# Changes to a nanobody against a GIY-YIG domain-containing protein

Target, a GIY-YIG domain-containing protein or one domain of it: MDDDTVYYVYILETKVKKSGKIKYYTGYTSDLYKRLRQHKENRGAKFCRGKKIKLKYFETHFTRSEAMRRELEIKALTHAEKAKLISTFQNG

Starting nanobody (VHH): QVQLQESGGGLVQPGGSLRLSCAASGFTISKYEMSWVRQAPGEGREWVSSILPSGGRTFYAKSVKGRFTIARDNVKNTLYLLMDSLKSDDTAVYYCAKVIRRDGYSGYSWGQGTQVTVSS

Predicted starting complex, target first:
């Protein structure tokens, strides 16, 4: 186990360019900026391809198992619950 | 009530140093994970550093490791970020954050932020 590694669990806002419809994508990564670049360059998750991408939420974890568990918990949230989580991040 | 007040920001030349402070009230800082998070103009928030409860381990983003140091003073109930070898890319508003982790809930209590500007 790498004691110095940080893992990010994050939510992206994805916006369909034509309709403007917003959907949330949840992921985890040990290198958030590399992963965001992959999504923007259509080399990331299929869900994000062809859409405008904005990082709206992240949390840090210091073990991989905690990050993986938390990603699953957040993925299981409804759209409204993800929006609430995002608002606590941006509004305090 | 939880309150976090950042200070110590300012204008500094590349290669310079700053010490940011975050005075906490309404909770005991040593009992919680605390973080510094920054936001450059027009960008999303970027995690900078964290310190775990009770004088625990420290963690740093790759972009700041070796240049920044997170610390806390439990007597003064104050979190610090010591920034050395500052670069233009470090220009941002720096927020102090209390991390909340409970069953079914994660969240942050944020300070108001302090501006750091690195320019020649």
């Amino acid at each position: 186990m790498d004691d110095d590694t940080v893992y990010y669990v994050y939510i992206l806002e994805t916006k369909v360019k034509k309709s403007g419809k917003i959907k949330y994508y949840t992921g985890y990564t040990s290198d958030l900026y590399k992963r965001l670049r992959q999504h923007k360059e259509n080399r990331g998750a299929k869900f994000c391809r062809g859409k405008k991408i904005k990082l709206k939420y992240f949390e840090t974890h210091f073990t991989r198992s905690e990050a993986m568990r938390r990603e699953l918990e957040i993925k299981a949230l409804t759209h409204a619950e993800k929006a609430k989580l995002i608002s606590t991040f941006q509004n305090g | 009530q939880v309150q976090l007040q950042e200070s110590g920001g300012g204008l500094v030349q590349p290669g310079g140093s700053l010490r940011l402070s975050c005075a906490a009230s309404g909770f005991t800082i040593s009992k919680y994970e605390m973080s510094w998070v920054r936001q450059a103009p027009g960008e999303g928030r970027e995690w900078v550093s964290s310190i775990l409860p009770s004088g625990g381990r420290t963690f740093y983003a790759k972009s700041v490791k070796g240049r920044f140091t997170i610390a806390r003073d439990n007597v003064k109930n104050t979190l610090y970020l010591l920034m050395d070898s500052l670069k233009s890319d470090d220009t941002a508003v720096y927020y102090c954050a209390k991390v909340i982790r409970r069953d079914g809930y994660s969240g942050y209590s944020w300070g108001q932020g302090t501006q750091v500007t690195v320019s020649s």

The site ran along target strand residues F58 to H61, flanked by target F62, F89 and an acidic N-terminus. CDR3 met the strand, CDR2 reached target F62 and D3, and framework W47 and W110 covered hydrophobic side chains.

All structures and outcomes here were computed, and none was measured. Numbering is sequential along each chain, with no antibody scheme, and residues are the binder's unless marked as the target's. Each candidate was compared with the best design so far, the template.

## 1. R57F+V99E+G107Y+Y108L

R57 hydrogen-bonded to the backbone of target D3, and Y108 to that of target F58 while resting against target E59 and F89. V99 and G107 had no steady partners. The predicted consequence was much weaker binding. No reliable pose emerged, perhaps because neither hydrogen bond could survive these replacements.

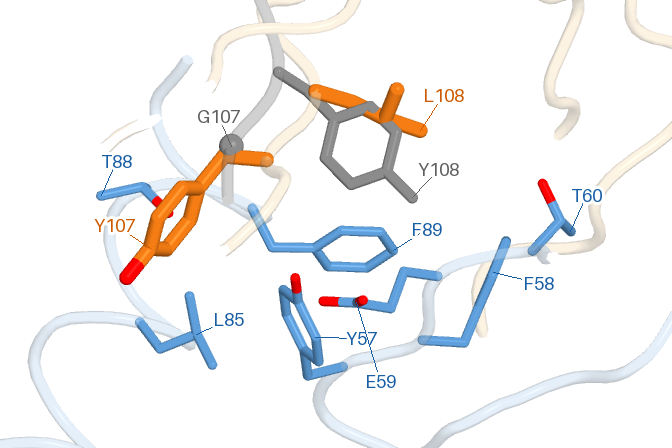
Y108L+G107Y on the template's pose near target F58 and F89, with old side chains gray, new ones orange and target residues blue. These views use one predicted model apiece and draw its polar contacts as dashes; the text goes by what most predictions agree on, which may be fewer bonds.

## 2. G107F

G107, in CDR3, made no lasting contact. G107F: a worse binder, by prediction. The complex could not be placed with confidence, so contacts offered no explanation.

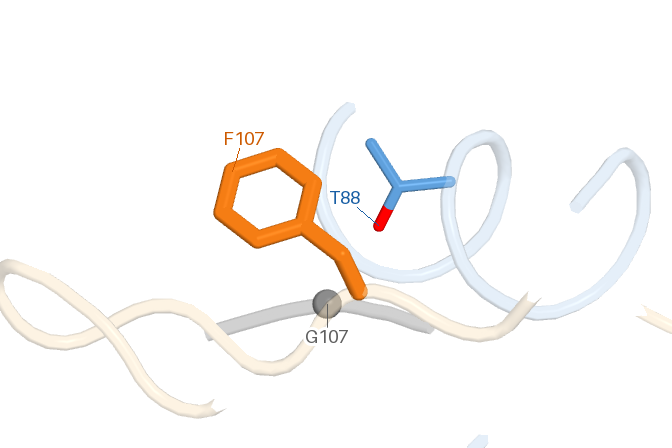
G107F beside target T88.

## 3. S106F

S106, in CDR3, only grazed target Y57, E59, R70 and L85. With this change, the nanobody was expected to bind better, and it became the template. F106 lay against target E59, R101 gained a hydrogen bond to target T60, and Y108 settled onto target F58. R45 lost target F89 and S50 lost target F62. The phenyl ring probably seated CDR3 better along the strand.

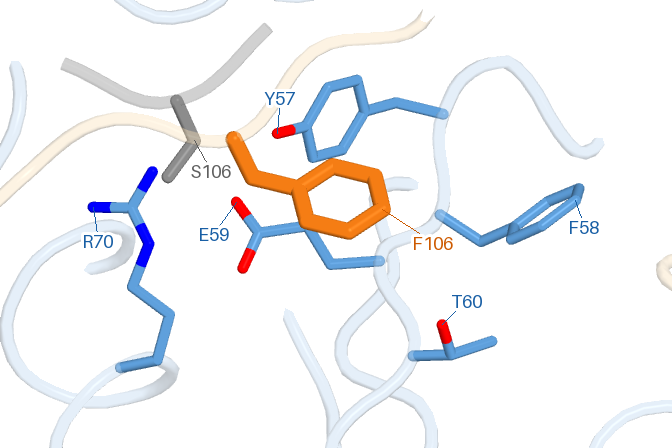
S106F near target Y57, E59 and R70.

## 4. F106L

F106 rested on target E59. The computed effect of leucine was weaker binding. L106 kept that contact, but Y108 traded packing on target F58 for a hydrogen bond to its backbone. E33 left target F62, and F59 left target D4. Hydrophobicity alone seemed insufficient to replace the flat ring.

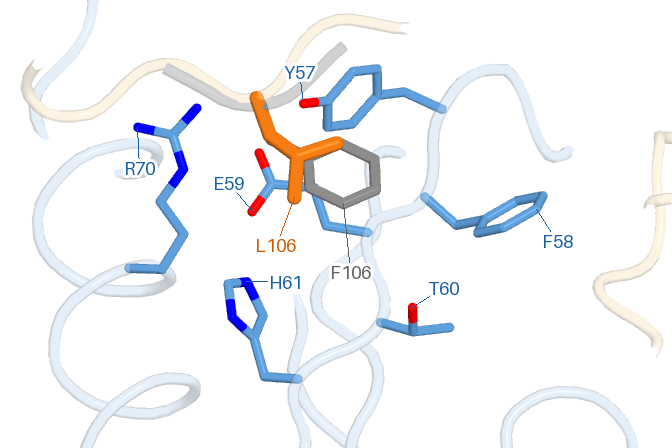
F106L near target F58 and E59.

## 5. S54D+F106S+G107H

Of the three, only F106 had a steady partner, target E59. The prediction: a worse binder. S106 still met target E59, H107 brushed target G92, and D54 in CDR2 stayed unengaged. Y108 again lost its packing against target F58, suggesting that removing F106 contributed.

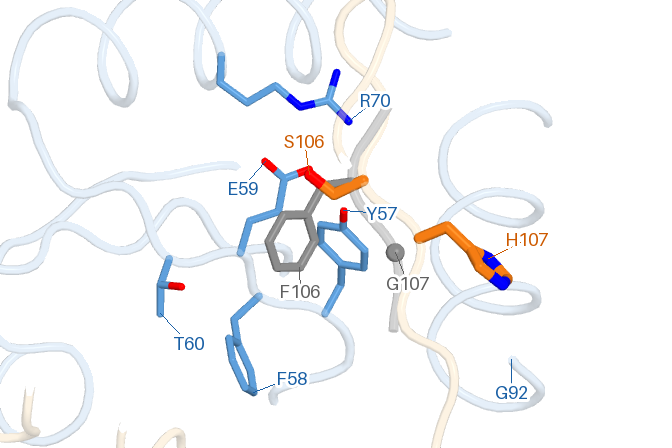
F106S+G107H near target E59 and G92.

## 6. F59W+R101Y+Y108E+S109M

F59 touched target D4, V6 and F62, and R101 hydrogen-bonded to target T60 and H61. Y108 lay against target F58 and F89, while S109 skimmed target G92. Once these changes were made, the nanobody was predicted to bind far worse, with no dependable pose. Losing arginine's hydrogen bonds and putting a carboxylate beside two phenylalanines were both plausible causes.

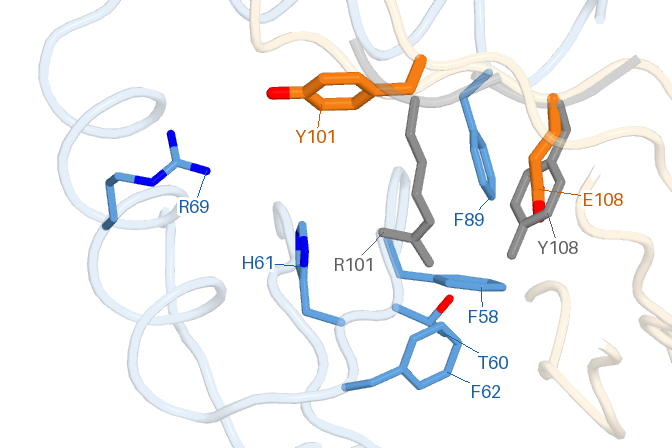
R101Y+Y108E on the template's pose near target F58, T60, H61 and F89.

## 7. F106N

F106 covered target E59. The consequence of asparagine was poorer modelled binding. N106 kept the contact and added a hydrogen bond to target E59, but R101 lost a bond to target T60 and Y108 stopped packing against target F58. The new bond apparently could not replace phenylalanine's support of its neighbors.

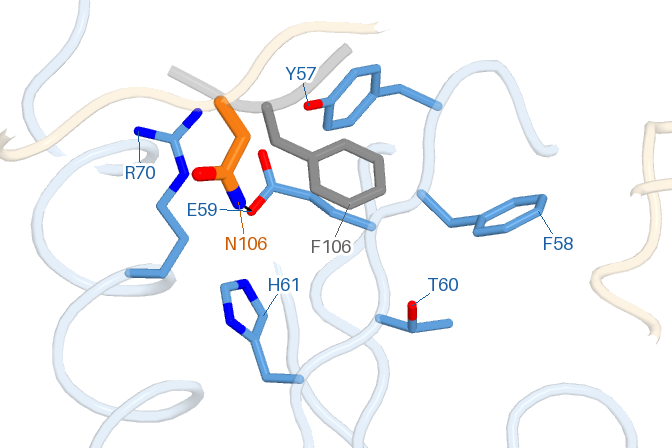
F106N near target E59 and T60.

## 8. R57S+Y105R+F106S+Y108F

R57 held the target's D3 backbone and formed a salt bridge with target D4. Y105 grazed target R70, F106 met target E59, and Y108 met target F58 and F89. Together: a far worse predicted binder. The pose was uncertain, possibly because CDR2 and CDR3 were loosened at once.

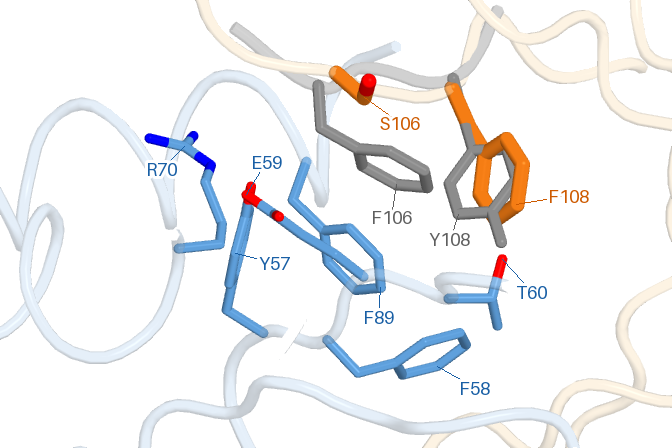
F106S+Y108F on the template's pose near target F58, E59 and F89.

## 9. E33V+R101S+F106P+S109D

E33, in CDR1, touched target F62, and R101 bonded to target T60 and H61. F106 met target E59, and S109 just reached target G92. So changed, the nanobody was expected to bind much less well, and no convincing pose appeared. Serine probably lacked arginine's reach, and proline may have distorted CDR3.

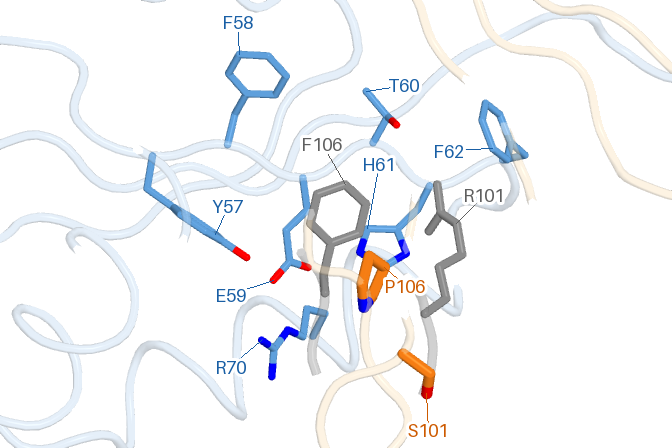
F106P+R101S near target E59, T60 and H61.

## 10. R57I+G104I+Y105E+F106K

R57 engaged target D3 and D4. The G104 backbone hydrogen-bonded to target R70, which Y105 brushed, and F106 lay on target E59. The predicted result was a large loss of binding, with the placement unresolved. Isoleucine could not supply R57's polar bonds and may have restricted the loop at 104, but neither effect was isolated.

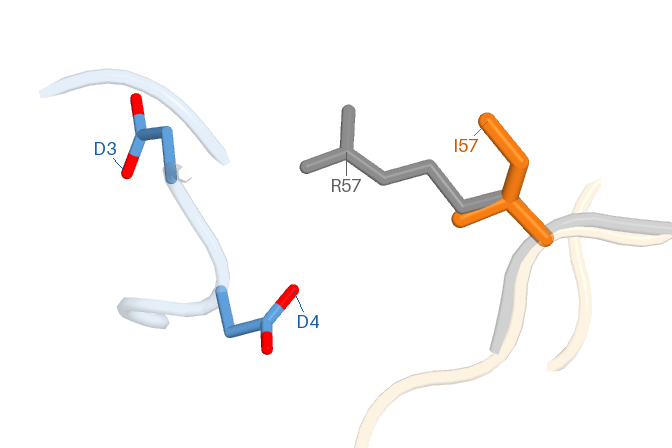
R57I on the template's pose near target D3 and D4.

## 11. R57S+F106S+Y108F

R57 bonded to target D3 and D4, while F106 and Y108 covered target E59, F58 and F89. The computed verdict: a far worse binder, without a trustworthy pose. Candidate 8's large decline therefore did not require Y105R. Stripping Y108's hydroxyl may have hurt because, with serine at 106, the starting design had relied on its hydrogen bond.

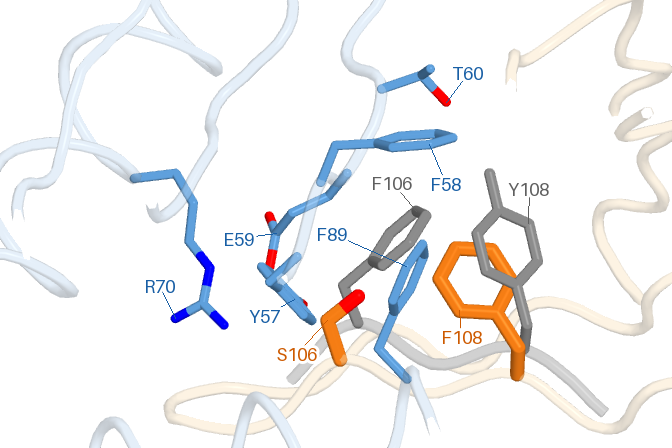
F106S+Y108F near target F58, E59 and F89.

## 12. R57N+F59I+F106Y

R57 and F59 together contacted target D3, D4, V6 and F62, and F106 touched target E59. With all three replaced, the nanobody was predicted to bind worse. Y106 added hydrogen bonds to target T60 and packing against target H61, but Y108 no longer packed against target F58. N57 disengaged, I59 kept only target F62, and framework K62 and K65 lost their salt bridges to target D31 and D4. These losses seemingly outweighed the gains.

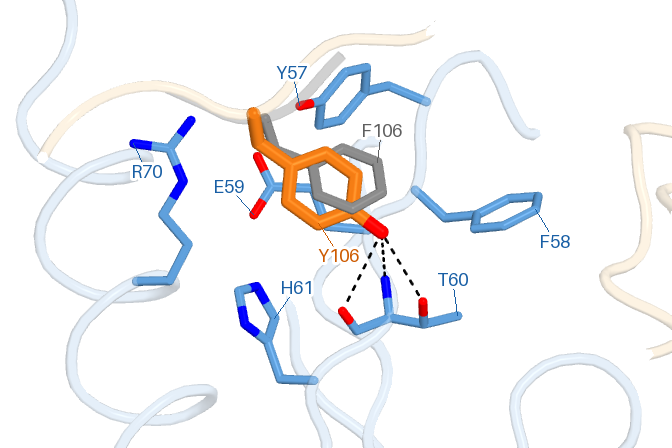
F106Y near target E59, T60 and H61.

## 13. R57S+F59Y+Y105R+Y108W

R57 and F59 spanned target D3, D4, V6 and F62. Y105 skimmed target R70, and Y108 lay against target F58 and F89. The modelled consequence was stronger binding, and this became the template.

W108 packed against both target rings and also hydrogen-bonded to the target's F58 backbone, while R45 regained target F89. S57 and R105 had no steady partners, Y59 touched only target F62, E33 lost its contact, and both lysine salt bridges disappeared. An indole offers a broad face and a hydrogen-bond donor, which plausibly offset these losses, although Y108W was never tested alone.

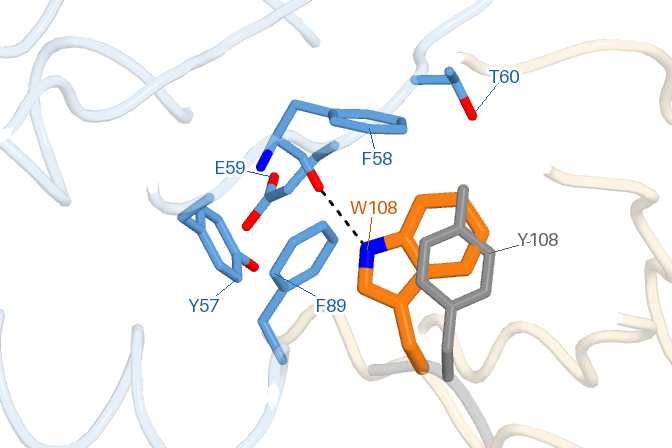
Y108W near target F58 and F89.

## 14. Y59R+G104D+W108H

Y59 touched target F62, the G104 backbone bonded to target R70, and W108 engaged target F58 and F89. The forecast: a much poorer binder. No pose was reliable. Smaller, more polar histidine may have covered the aromatic patch badly, though either new charge could have contributed.

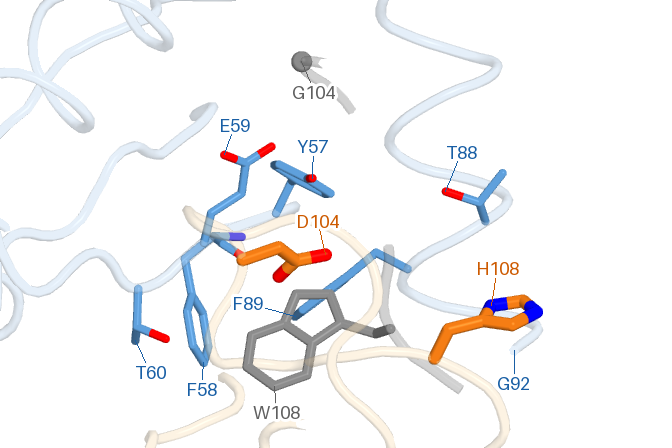
W108H+G104D on the template's pose near target F58 and F89.

## 15. Y59F+I100V+F106S+W108L

Y59 met target F62, F106 met target E59, and W108 met target F58 and F89. I100 had no stable contact. Given these changes, the nanobody was expected to bind worse. It adopted a different pose, with F59 on target Y57 and F58, L108 on target V6 and F62, and S106 hydrogen-bonded to the backbone of target V6 and S30. The two lost CDR3 aromatics had probably helped set the orientation.

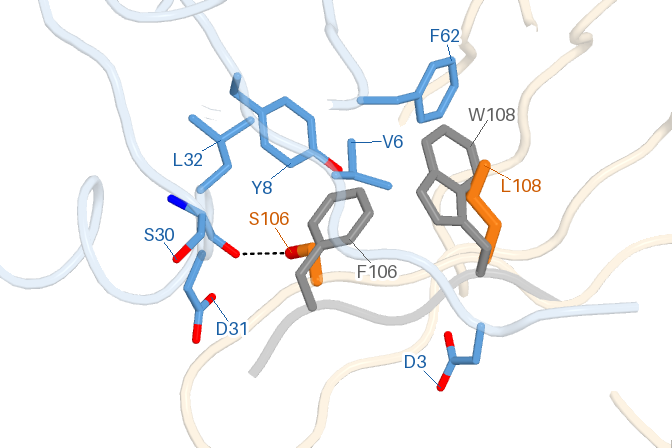
F106S+W108L near target V6, S30 and F62, with the template laid onto the candidate's pose.

## 16. Y59K+R101K+W108Y

Y59 rested on target F62, R101 bonded to target T60 and H61, and W108 covered target F58 and F89. The predicted effect was weaker binding. K59 gained a bond to the target's D3 backbone, and K65 regained target D4. K101 and Y108 kept their bonds to the strand backbone, but lost the bond to target H61 and the packing against target F58, respectively. Each conservative replacement seemed to do only part of the job.

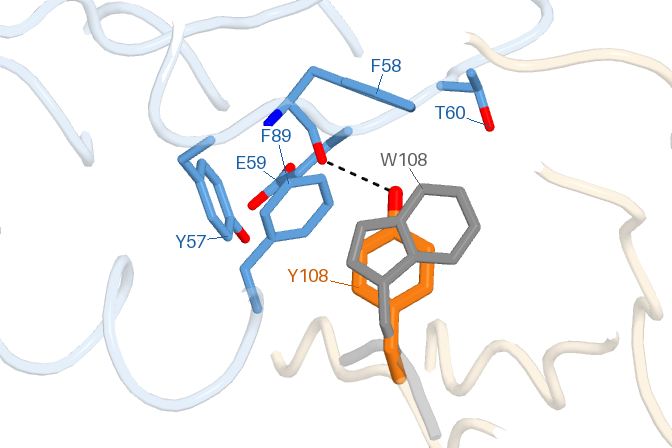
W108Y near target F58 and F89.

## 17. S57R+R105Y+G107H

None of the three old residues contacted the target steadily. The prediction: a better binder, carried forward as the template. R57 recovered its bond to the target's D3 backbone and its salt bridge to target D4. K65 also rejoined target D4, and E33 returned to target F62. Y105 only grazed target R70, as H107 did target T88 and G92. Renewed pairing with the acidic N-terminus was a likely reason, though it was not isolated.

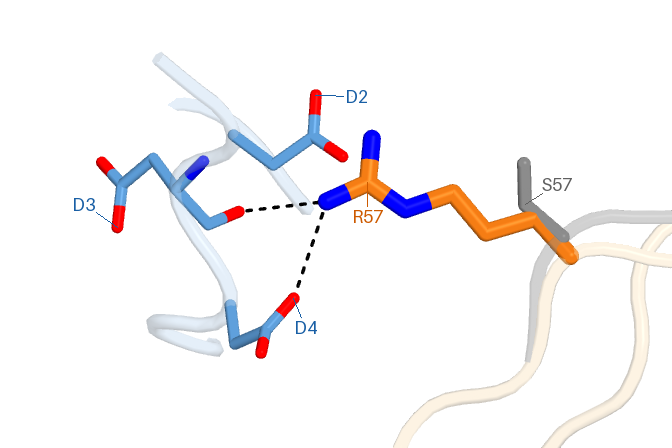
S57R near target D2, D3 and D4.

## 18. Y59E

Y59 lay across target D4, V6 and F62. The computed consequence of glutamate was weaker binding. The new side chain kept only target F62, which E33 lost. A carboxylate probably suited neither the hydrophobic surface nor the nearby aspartates.

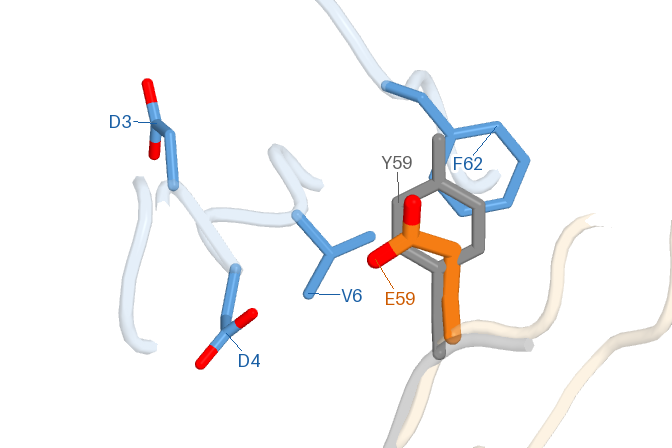
Y59E near target D4, V6 and F62.

## The final design

Candidate 17 was the best overall: QVQLQESGGGLVQPGGSLRLSCAASGFTISKYEMSWVRQAPGEGREWVSSILPSGGRTYYAKSVKGRFTIARDNVKNTLYLLMDSLKSDDTAVYYCAKVIRRDGYFHWSWGQGTQVTVSS

It carried F59Y+S106F+G107H+Y108W, with R57 and Y105 restored. It was predicted to bind far better than the start, with moderate confidence in the interface.

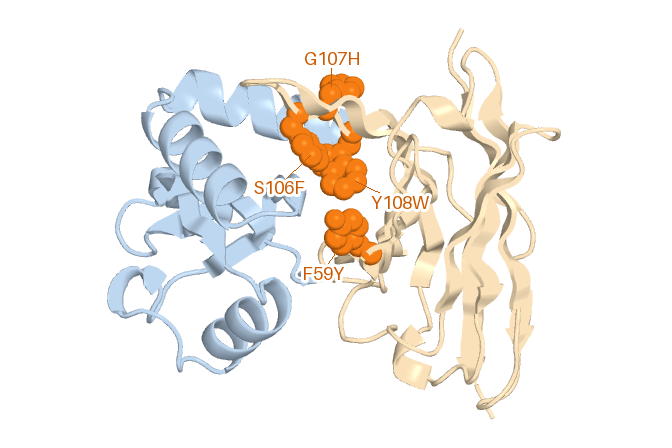
The final complex, with the target pale blue, the binder pale orange and side chains differing from the start as orange spheres.

## What this target wants

The predictions favored tryptophan at 108 to cover target F58 and F89 while bonding to the strand, phenylalanine at 106 over target E59, and arginine at 101 to reach target T60 and H61. In CDR2 they favored arginine at 57 for target D3 and D4, and tyrosine or phenylalanine at 59 for target V6 and F62. G104 and framework W47 and W110 completed the main contacts. Single changes supported the choices at 106 and 59, while the other preferences rested on combinations.

The predictions argued against leucine, asparagine or serine at 106, glutamate at 59 and phenylalanine at 107. Every candidate that replaced R101 or G104, or put something smaller than tyrosine at 108, was also expected to bind worse.